The target is a hydrogenase maturation protease from Erythrobacteraceae.

Target sequence: MNAPHSLLVLAIGNPDRGDDAAAWEVATTLDGLLPESTALLRSSGDFLSMLDQWQQFDAMICIDAAAPQGNPGKISRFDIAAGPLPTSLDALSSHAFGLGQSIALAKRLGFAPARIVVYAIEGENFAVGEPLSQGVAAAVMPASKAILSEAKRLSEGKLDA

Starting binder sequence: GYTKEDLAAFMKSGEGKIHYLKVTEELVKEEAPPSATPEEIQRRTIEKAYKDGDDPEYLSMVLAEYKKENQ

This is the structural model for those sequences.
């Protein structure tokens, strides 16, 4: 009926804006390691053009930089499909708008994946042309390991539920 | 107008969703200040699309436009 074990890993950011490259660096680390039924896509935050692609997948892992809150490199995980959206997911994102609002729209319109998980990596410096800050660079491998483990669970764990 | 079943089928289809978002963005662009950035247009479009996504009057207008353009 539906294709089993379809997973999207969506890395959101901009490689030219300091710590906003964090998700794309994680995507680079994951390349070639993800389960076979997994698509890995990078986005600079143009969610409207991608919403119809989200319907193809049973699950989605989003990777995004979070706005500075004093703990550069802190990794936060949000399980969206299990409950209501976090109070201020959009306020946490380094992008001025609306991953949370985009997910809400997708749910209202009936094309959201059944399982959605967001990994946010807190940034420190988003200036054009800057490399990843030391704290954020140090978070890339731990985030990659967590996301790879999540991807394996989502690809197989649907059968356990 | 259109039945609830017609509207639901339209909005379940990939083409319907794309057209719904296209029309919604066009309306947002008409209302926005000339200085609005692409990011601001997207934000307003997502908000409007969420707000009006189950309004039968709005959806009927969108479906009517779709049929006019694609049939």
């Amino acid at each position: 009926m539906n294709a089993p074990h379809s997973l999207l890993v969506l890395a959101i950011g901009n490689p030219d804006r300091g710590d906003d490259a964090a998700a794309w660096e994680v995507a680079t680390t994951l390349d070639g390691l993800l389960p076979e039924s997994t698509a890995l896509l990078r986005s600079s935050g143009d969610f409207l053009s991608m919403l119809d692609q989200w319907q193809q997948f049973d699950a989605m892992i989003c990777i995004d930089a979070a706005a500075p809150q004093g703990n550069p490199g802190k990794i936060s995980r949000f399980d969206i499909a299990a409950g209501p959206l976090p109070t201020s997911l959009d306020a946490l994102s380094s992008h001025a708008f609306g991953l949370g609002q985009s997910i809400a729209l997708a749910k209202r319109l009936g094309f959201a994946p059944a399982r959605i998980v967001v990994y946010a990596i807190e940034g420190e410096n988003f200036a054009v042309g800057e490399p990843l800050s030391q704290g954020v660079a140090a978070a890339v491998m731990p985030a990659s390991k967590a996301i790879l483990s999540e991807a394996k669970r989502l690809s197989e764990g649907k059968l356990d539920a | 107008g259109y039945t609830k079943e017609d509207l639901a089928a339209f909005m379940k289809s990939g083409e319907g969703k794309i057209h719904y978002l296209k029309v919604t963005e066009e309306l947002v662009k008409e209302e926005a200040p000339p200085s609005a950035t692409p990011e601001e247009i997207q934000r307003r479009t997502i908000e409007k699309a969420y707000k009006d996504g189950d309004d039968p009057e709005y959806l009927s207008m969108v479906l009517a436009e779709y049929k006019k353009e694609n049939q």

All structures here are computed, and every effect on binding is a prediction that has not been checked by experiment.

## Y20→N and R43→E

In the starting binder, the first template, Y20 on helix 2 lay against target L109, and R43 on helix 3 against target F97. Computed binding fell sharply with these substitutions, and the variant could not be placed reliably. Both shorter polar side chains may have covered the hydrophobic partners less well.

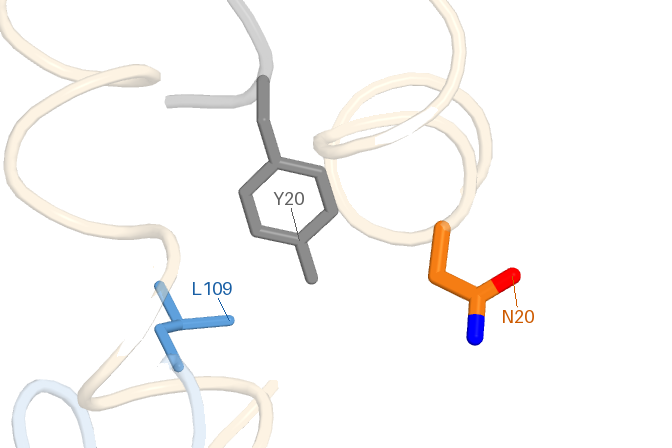
Y20→N near target L109, overlaid on the template's pose, with the old side chain gray, the new one orange and target residues blue. Each close-up shows one of several predicted models, with close polar atoms joined by dashes; the description keeps to bonds found in a majority of the models.

## Y20→E and E47→L

Binder Y20, the neighbor of target L109, became acidic, while helix 3's E47, which grazed target Q101, became hydrophobic. The pair was predicted to diminish binding greatly, leaving the docking uncertain. A carboxylate suits a leucine surface poorly, though either substitution could have been responsible.

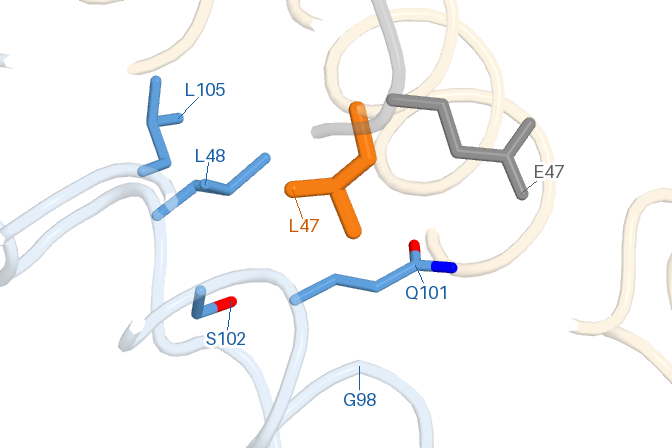
E47→L with target L48, G98, Q101, S102 and L105.

## M11→Q and E39→R

Binder M11 on helix 1 only brushed target L109, and E39 on helix 3 had no lasting partner. Computed binding went far down, with no dependable complex. Such sparse contacts do not explain the loss.

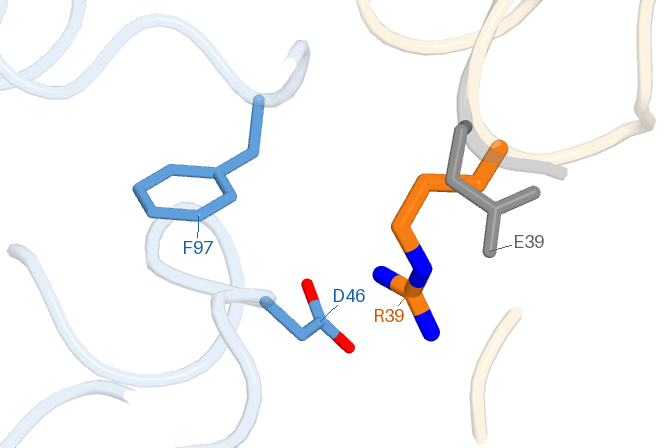
E39→R with target D46 and F97.

## K17→R and D54→V

On binder helix 2, K17 hydrogen-bonded to target Q55 and rested against F111; the loop residue D54 formed a salt bridge with target R108. Predicted binding dropped steeply, and no clear binding mode emerged. Arginine kept the positive charge, but valine cannot form a salt bridge, making it the likelier culprit.

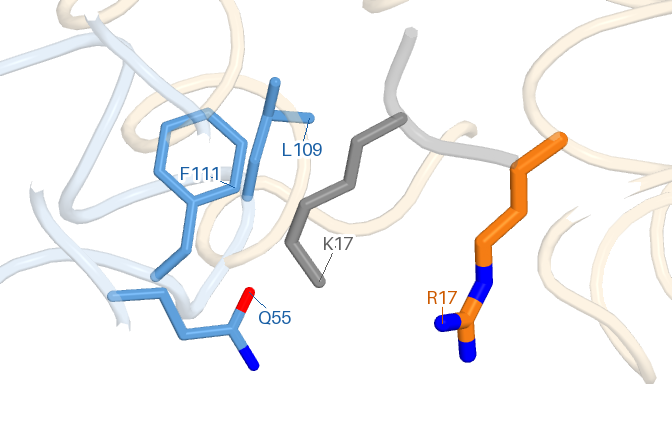
K17→R overlaid on the template's pose, near target Q55, L109 and F111.

## L21→Q and I46→V

Binder L21 on helix 2 met target L48, while I46 on helix 3 sat against target Q101 and L105. This variant's computed binding was much lower and its placement unresolved. Adding polarity at one site and removing a carbon at the other probably weakened the hydrophobic center of the interface.

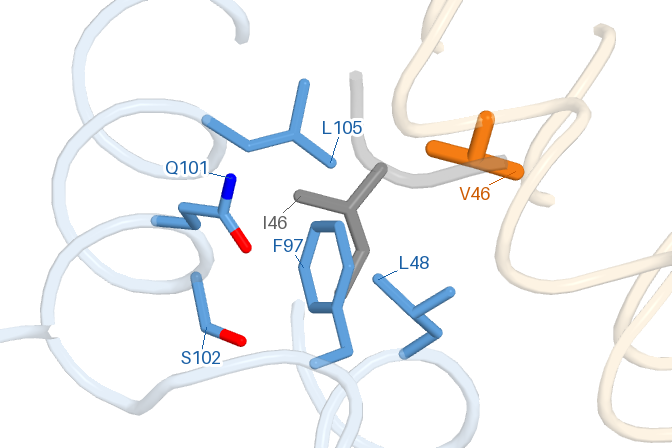
I46→V with target L48, F97, Q101, S102 and L105.

## Q42→T and Y50→E

On binder helix 3, Q42 hydrogen-bonded to the backbone of target G45, F47 and L48 and nestled against D46 and L48. Binder Y50 covered target A104, L105 and R108, and its backbone hydrogen-bonded to R108. A large decline in binding was predicted, without a trustworthy pose. Threonine probably lacked the reach for those loop hydrogen bonds, and glutamate brought charge to a largely nonpolar patch.

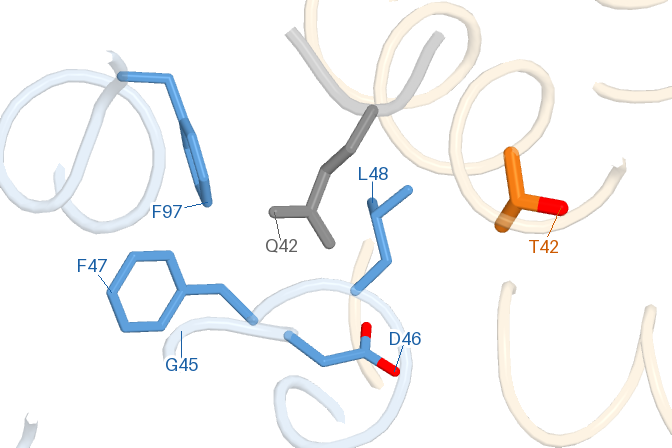
Q42→T overlaid on the template's pose, near target G45, D46, F47, L48 and F97.

## L21→V and E39→Q

Binder L21 leaned on target L48, whereas E39 made no regular contact. Computed binding again went down heavily, and the binder's position was uncertain. Valine is hydrophobic but shorter and less suited to a helix, so shape may have mattered as well as chemistry.

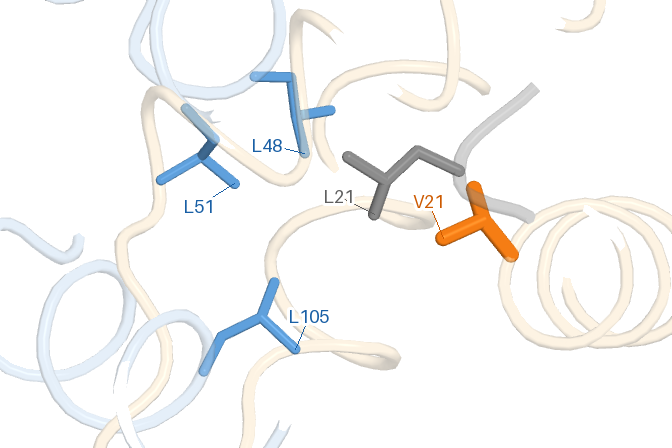
L21→V overlaid on the template's pose, near target L48, L51 and L105.

## K17→F and Q42→L

These substitutions replaced two hydrogen-bonding binder residues: K17, which met target Q55 and F111, and Q42, which held the target's G45–L48 loop. They were predicted to diminish binding severely, and no convincing complex formed. Neither new side chain can hydrogen-bond, which likely outweighed any added hydrophobic contact.

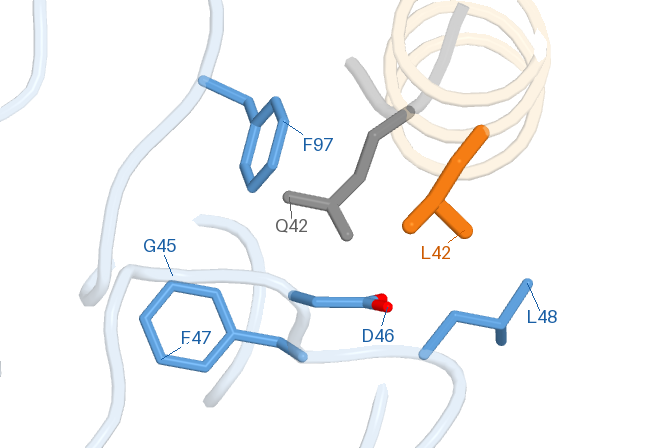
Q42→L with target G45, D46, F47, L48 and F97.

## E25→K and D52→Y

Neither binder E25 on helix 2 nor D52 on helix 3 touched the target consistently. Computed binding went up, and this variant became the template. Binder K25 just reached target L48, Y52 found no stable partner, and R43 lost its contact with target F97. The contacts do not account for the gain, although removing negative charge may have helped near the acidic target residues D46 and D52.

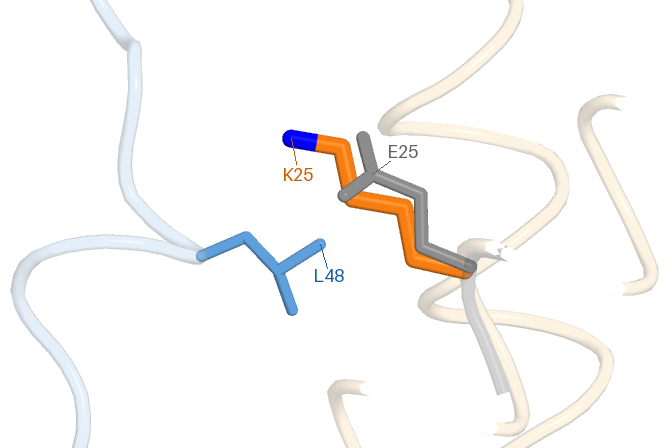
E25→K with target L48.

## G14→N and R43→Q

Binder G14 on helix 2 had no persistent contact, and R43 now only skimmed target Q101. The pair was predicted to boost binding, and both substitutions were carried forward. Binder N14 hydrogen-bonded to target Q55, while Q43 settled against target F97. A new polar link and a neutral side chain beside the aromatic ring could each have contributed.

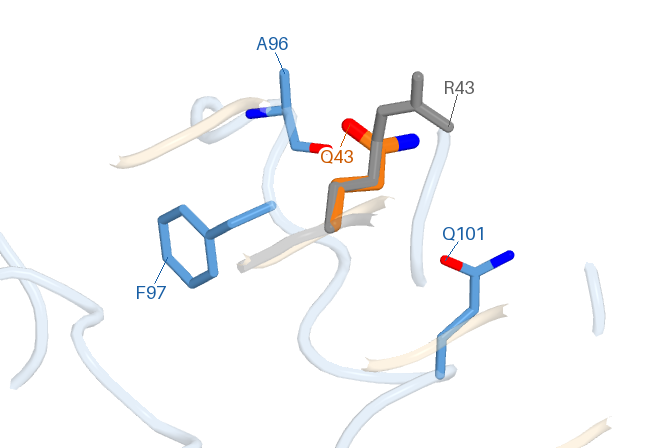
R43→Q with target A96, F97 and Q101.

## Y50→L and G53→I

Binder Y50 had covered target A104, L105 and R108, and G53, in the following loop, scarcely reached R108. Computed binding rose, making this variant the new template.

Binder L50 kept A104 and L105 but gave up R108, including the backbone hydrogen bond. Binder I53 lay against target R108 and L109, while Y20 lost its contact with L109. Together the two aliphatic side chains probably fitted this face of the target helix better, with isoleucine supplying surface that glycine lacked.

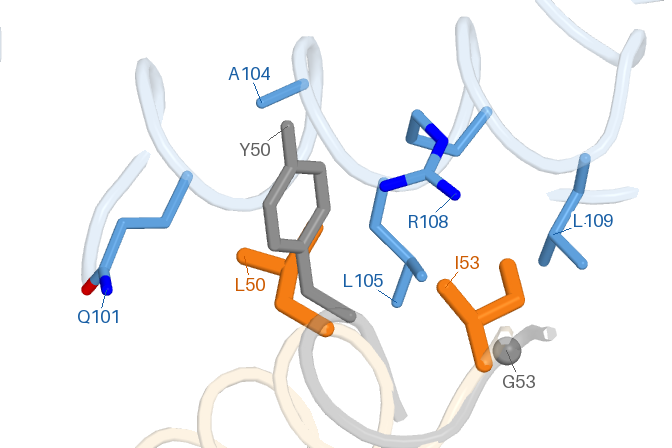
Y50→L and G53→I with target Q101, A104, L105, R108 and L109.

## L21→R and I46→V

In this template, binder L21 rested against target L109, and I46 touched target L48, Q101, S102 and L105. Predicted binding went down substantially.

Binder R21 contacted target L48 and L109, hydrogen-bonded to the L48 backbone and formed a salt bridge with target D52. However, V46 retained only Q101 and L105. Elsewhere on the binder, L50 picked up target Q101 and I18 lost target D52. The new polar bonds apparently could not compensate for poorer central packing.

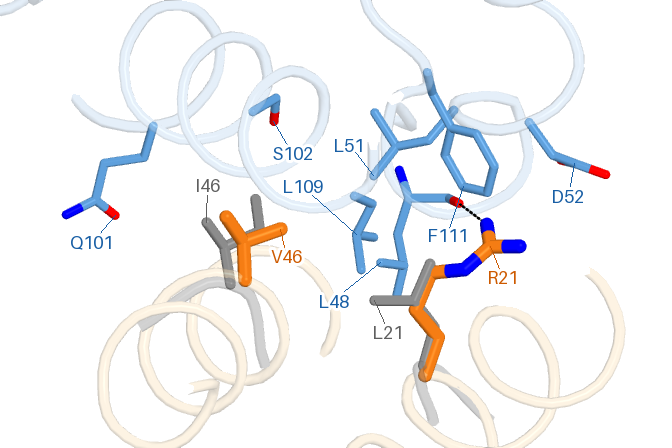
I46→V and L21→R with target L48, L51, D52, Q101, S102, L109 and F111.

## K4→L and E47→K

Binder K4 on helix 1 had no regular target partner, and E47 lightly touched target Q101. Computed binding was essentially unchanged, so the template stayed. Binder L4 remained unengaged and K47 still grazed Q101, while Q43 regained a contact with target F97 that had lapsed. Both sites seemed peripheral enough to tolerate these substitutions.

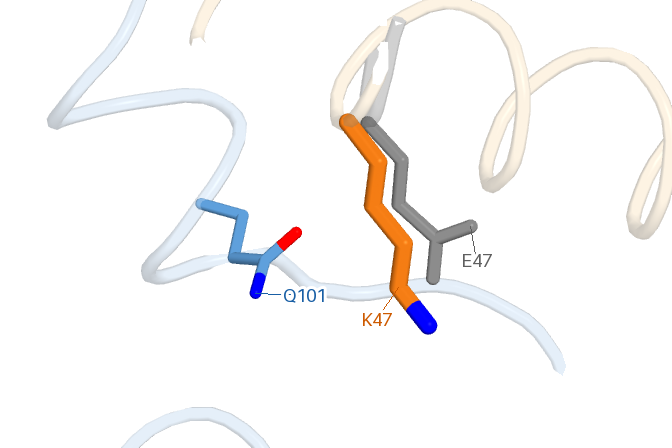
E47→K with target Q101.

## Q42→F and I53→F

Binder Q42 held the backbone of the target's G45–L48 loop, and I53 bridged target R108 and L109. Phenylalanine at both sites was predicted to diminish binding markedly, with no reliable docking. The rings may have crowded the interface, and the one at 42 could not replace glutamine's hydrogen bonds.

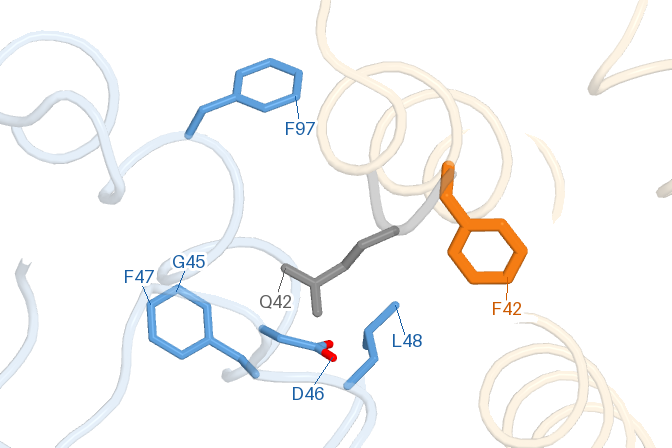
Q42→F with target G45, D46, F47, L48 and F97.

## E47→L and K51→E

On binder helix 3, E47 made glancing contact with target Q101, and K51 had no consistent partner. Computed binding plunged, and the arrangement of the complex was left in doubt. These marginal contacts offer no explanation, although E47→L had also featured in an earlier large loss.

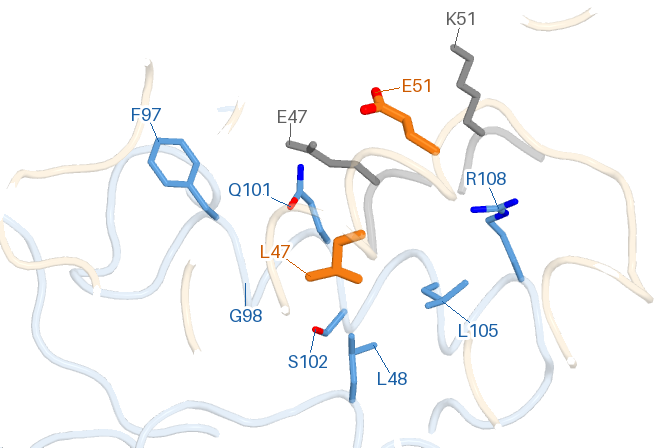
E47→L and K51→E with target L48, F97, G98, Q101, S102, L105 and R108.

## L21→K and I46→A

Binder L21 adjoined target L109, and I46 filled the space among target L48, Q101, S102 and L105. The prediction was for greatly diminished binding. Binder K21 touched target L51, hydrogen-bonded to the L48 backbone and paired with target D52, but A46 reached only Q101. As with arginine and valine, a new salt bridge seemed a poor trade for hydrophobic bulk.

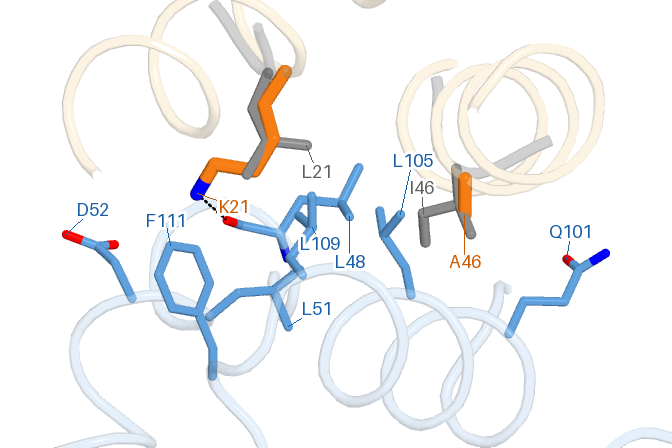
L21→K and I46→A with target L48, L51, D52, Q101, L105, L109 and F111.

## Q42→L and L50→G

Binder Q42 hydrogen-bonded to the target's G45–L48 loop, and L50 covered target A104 and L105. Computed binding went down by a wide margin.

Binder L42 touched target L48 and F97 without the hydrogen bonds, and G50 made only a backbone hydrogen bond to target R108. Binder K25 gained a salt bridge with target D46 and E39 met target F97, but I46 lost target L48. The peripheral gains probably could not offset two weakened anchors, and glycine may also have loosened helix 3.

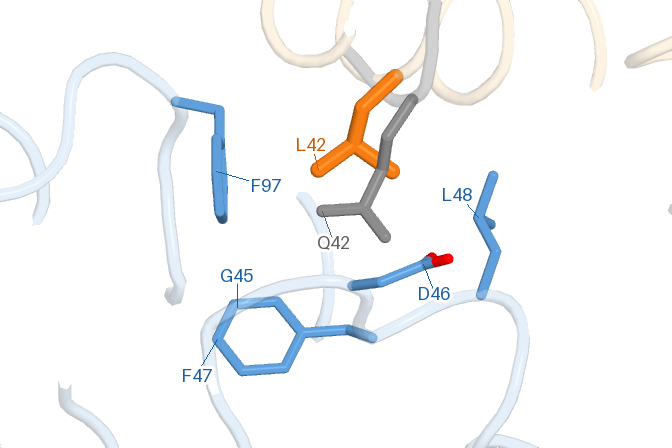
Q42→L with target G45, D46, F47, L48 and F97.

## E47→V and A49→V

On binder helix 3, E47 brushed target Q101 and A49 sat against target L105. This variant was predicted to bind far more weakly, and its pose shifted. Binder V49 kept L105, while V47 had no lasting contact. Binder I46 lost target Q101 and L50 lost target A104, although Q43 met target F97. Valine may have been too bulky at 49, or two β-branched residues may have strained the helix.

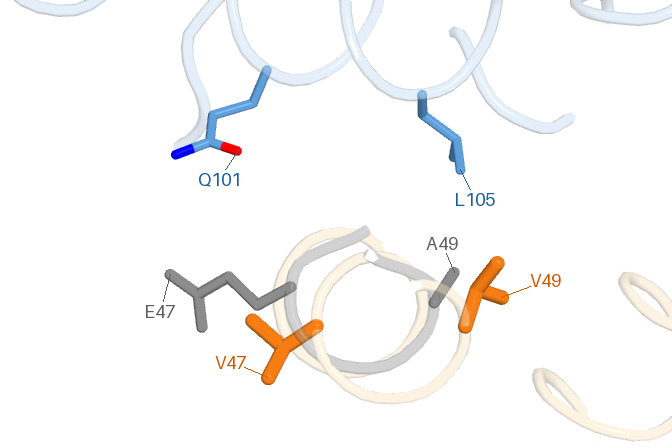
A49→V and E47→V with target Q101 and L105.

## The resulting design and what the predictions favor

The best design was the template completed by Y50→L and G53→I, which also carried G14→N, E25→K, R43→Q and D52→Y. Its computed binding was far above that of the starting binder, and its interface was confidently modeled.

Final binder sequence: GYTKEDLAAFMKSNEGKIHYLKVTKELVKEEAPPSATPEEIQQRTIEKALKYIDDPEYLSMVLAEYKKENQ

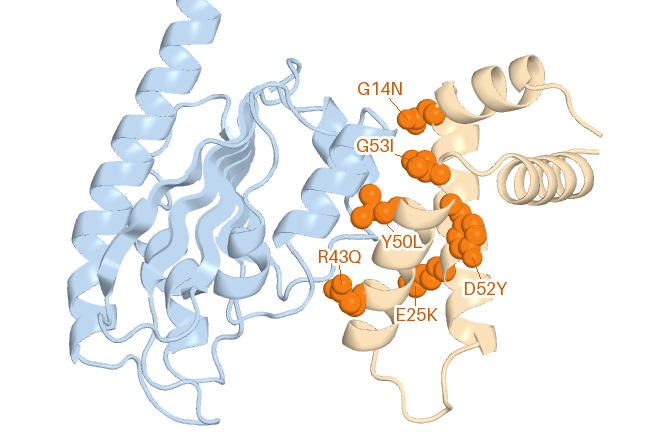
The final complex, with the target pale blue, the binder pale orange and side chains that differ from the start shown as orange spheres.

Substitutions always came in pairs, so preferences at single positions are inferences. The predictions favor aliphatic coverage of target L48, A104, L105 and L109. Binder I46 spanned target L48, Q101, S102 and L105, with T45 also on L48, a small A49 on L105, and L50 on A104 and L105. Binder L21 and I53 both met target L109.

Around this core, the models favor well-placed polar groups. Binder Q42 hydrogen-bonded to the backbone of target G45, F47 and L48, and D54 paired with target R108. Binder K17 finished hydrogen-bonded to the target L109 backbone and resting on F111, while I18 lay against target D52. Binder N14 and Q43 came with a predicted gain, but their contacts did not hold steadily in the final model.

The predictions argue against replacing binder Q42, shrinking I46, putting a shorter or polar side chain at 21, or using glycine or glutamate at 50. They also discourage leucine or valine at 47, where lysine was tolerated, and giving up hydrophobic packing for an extra salt bridge.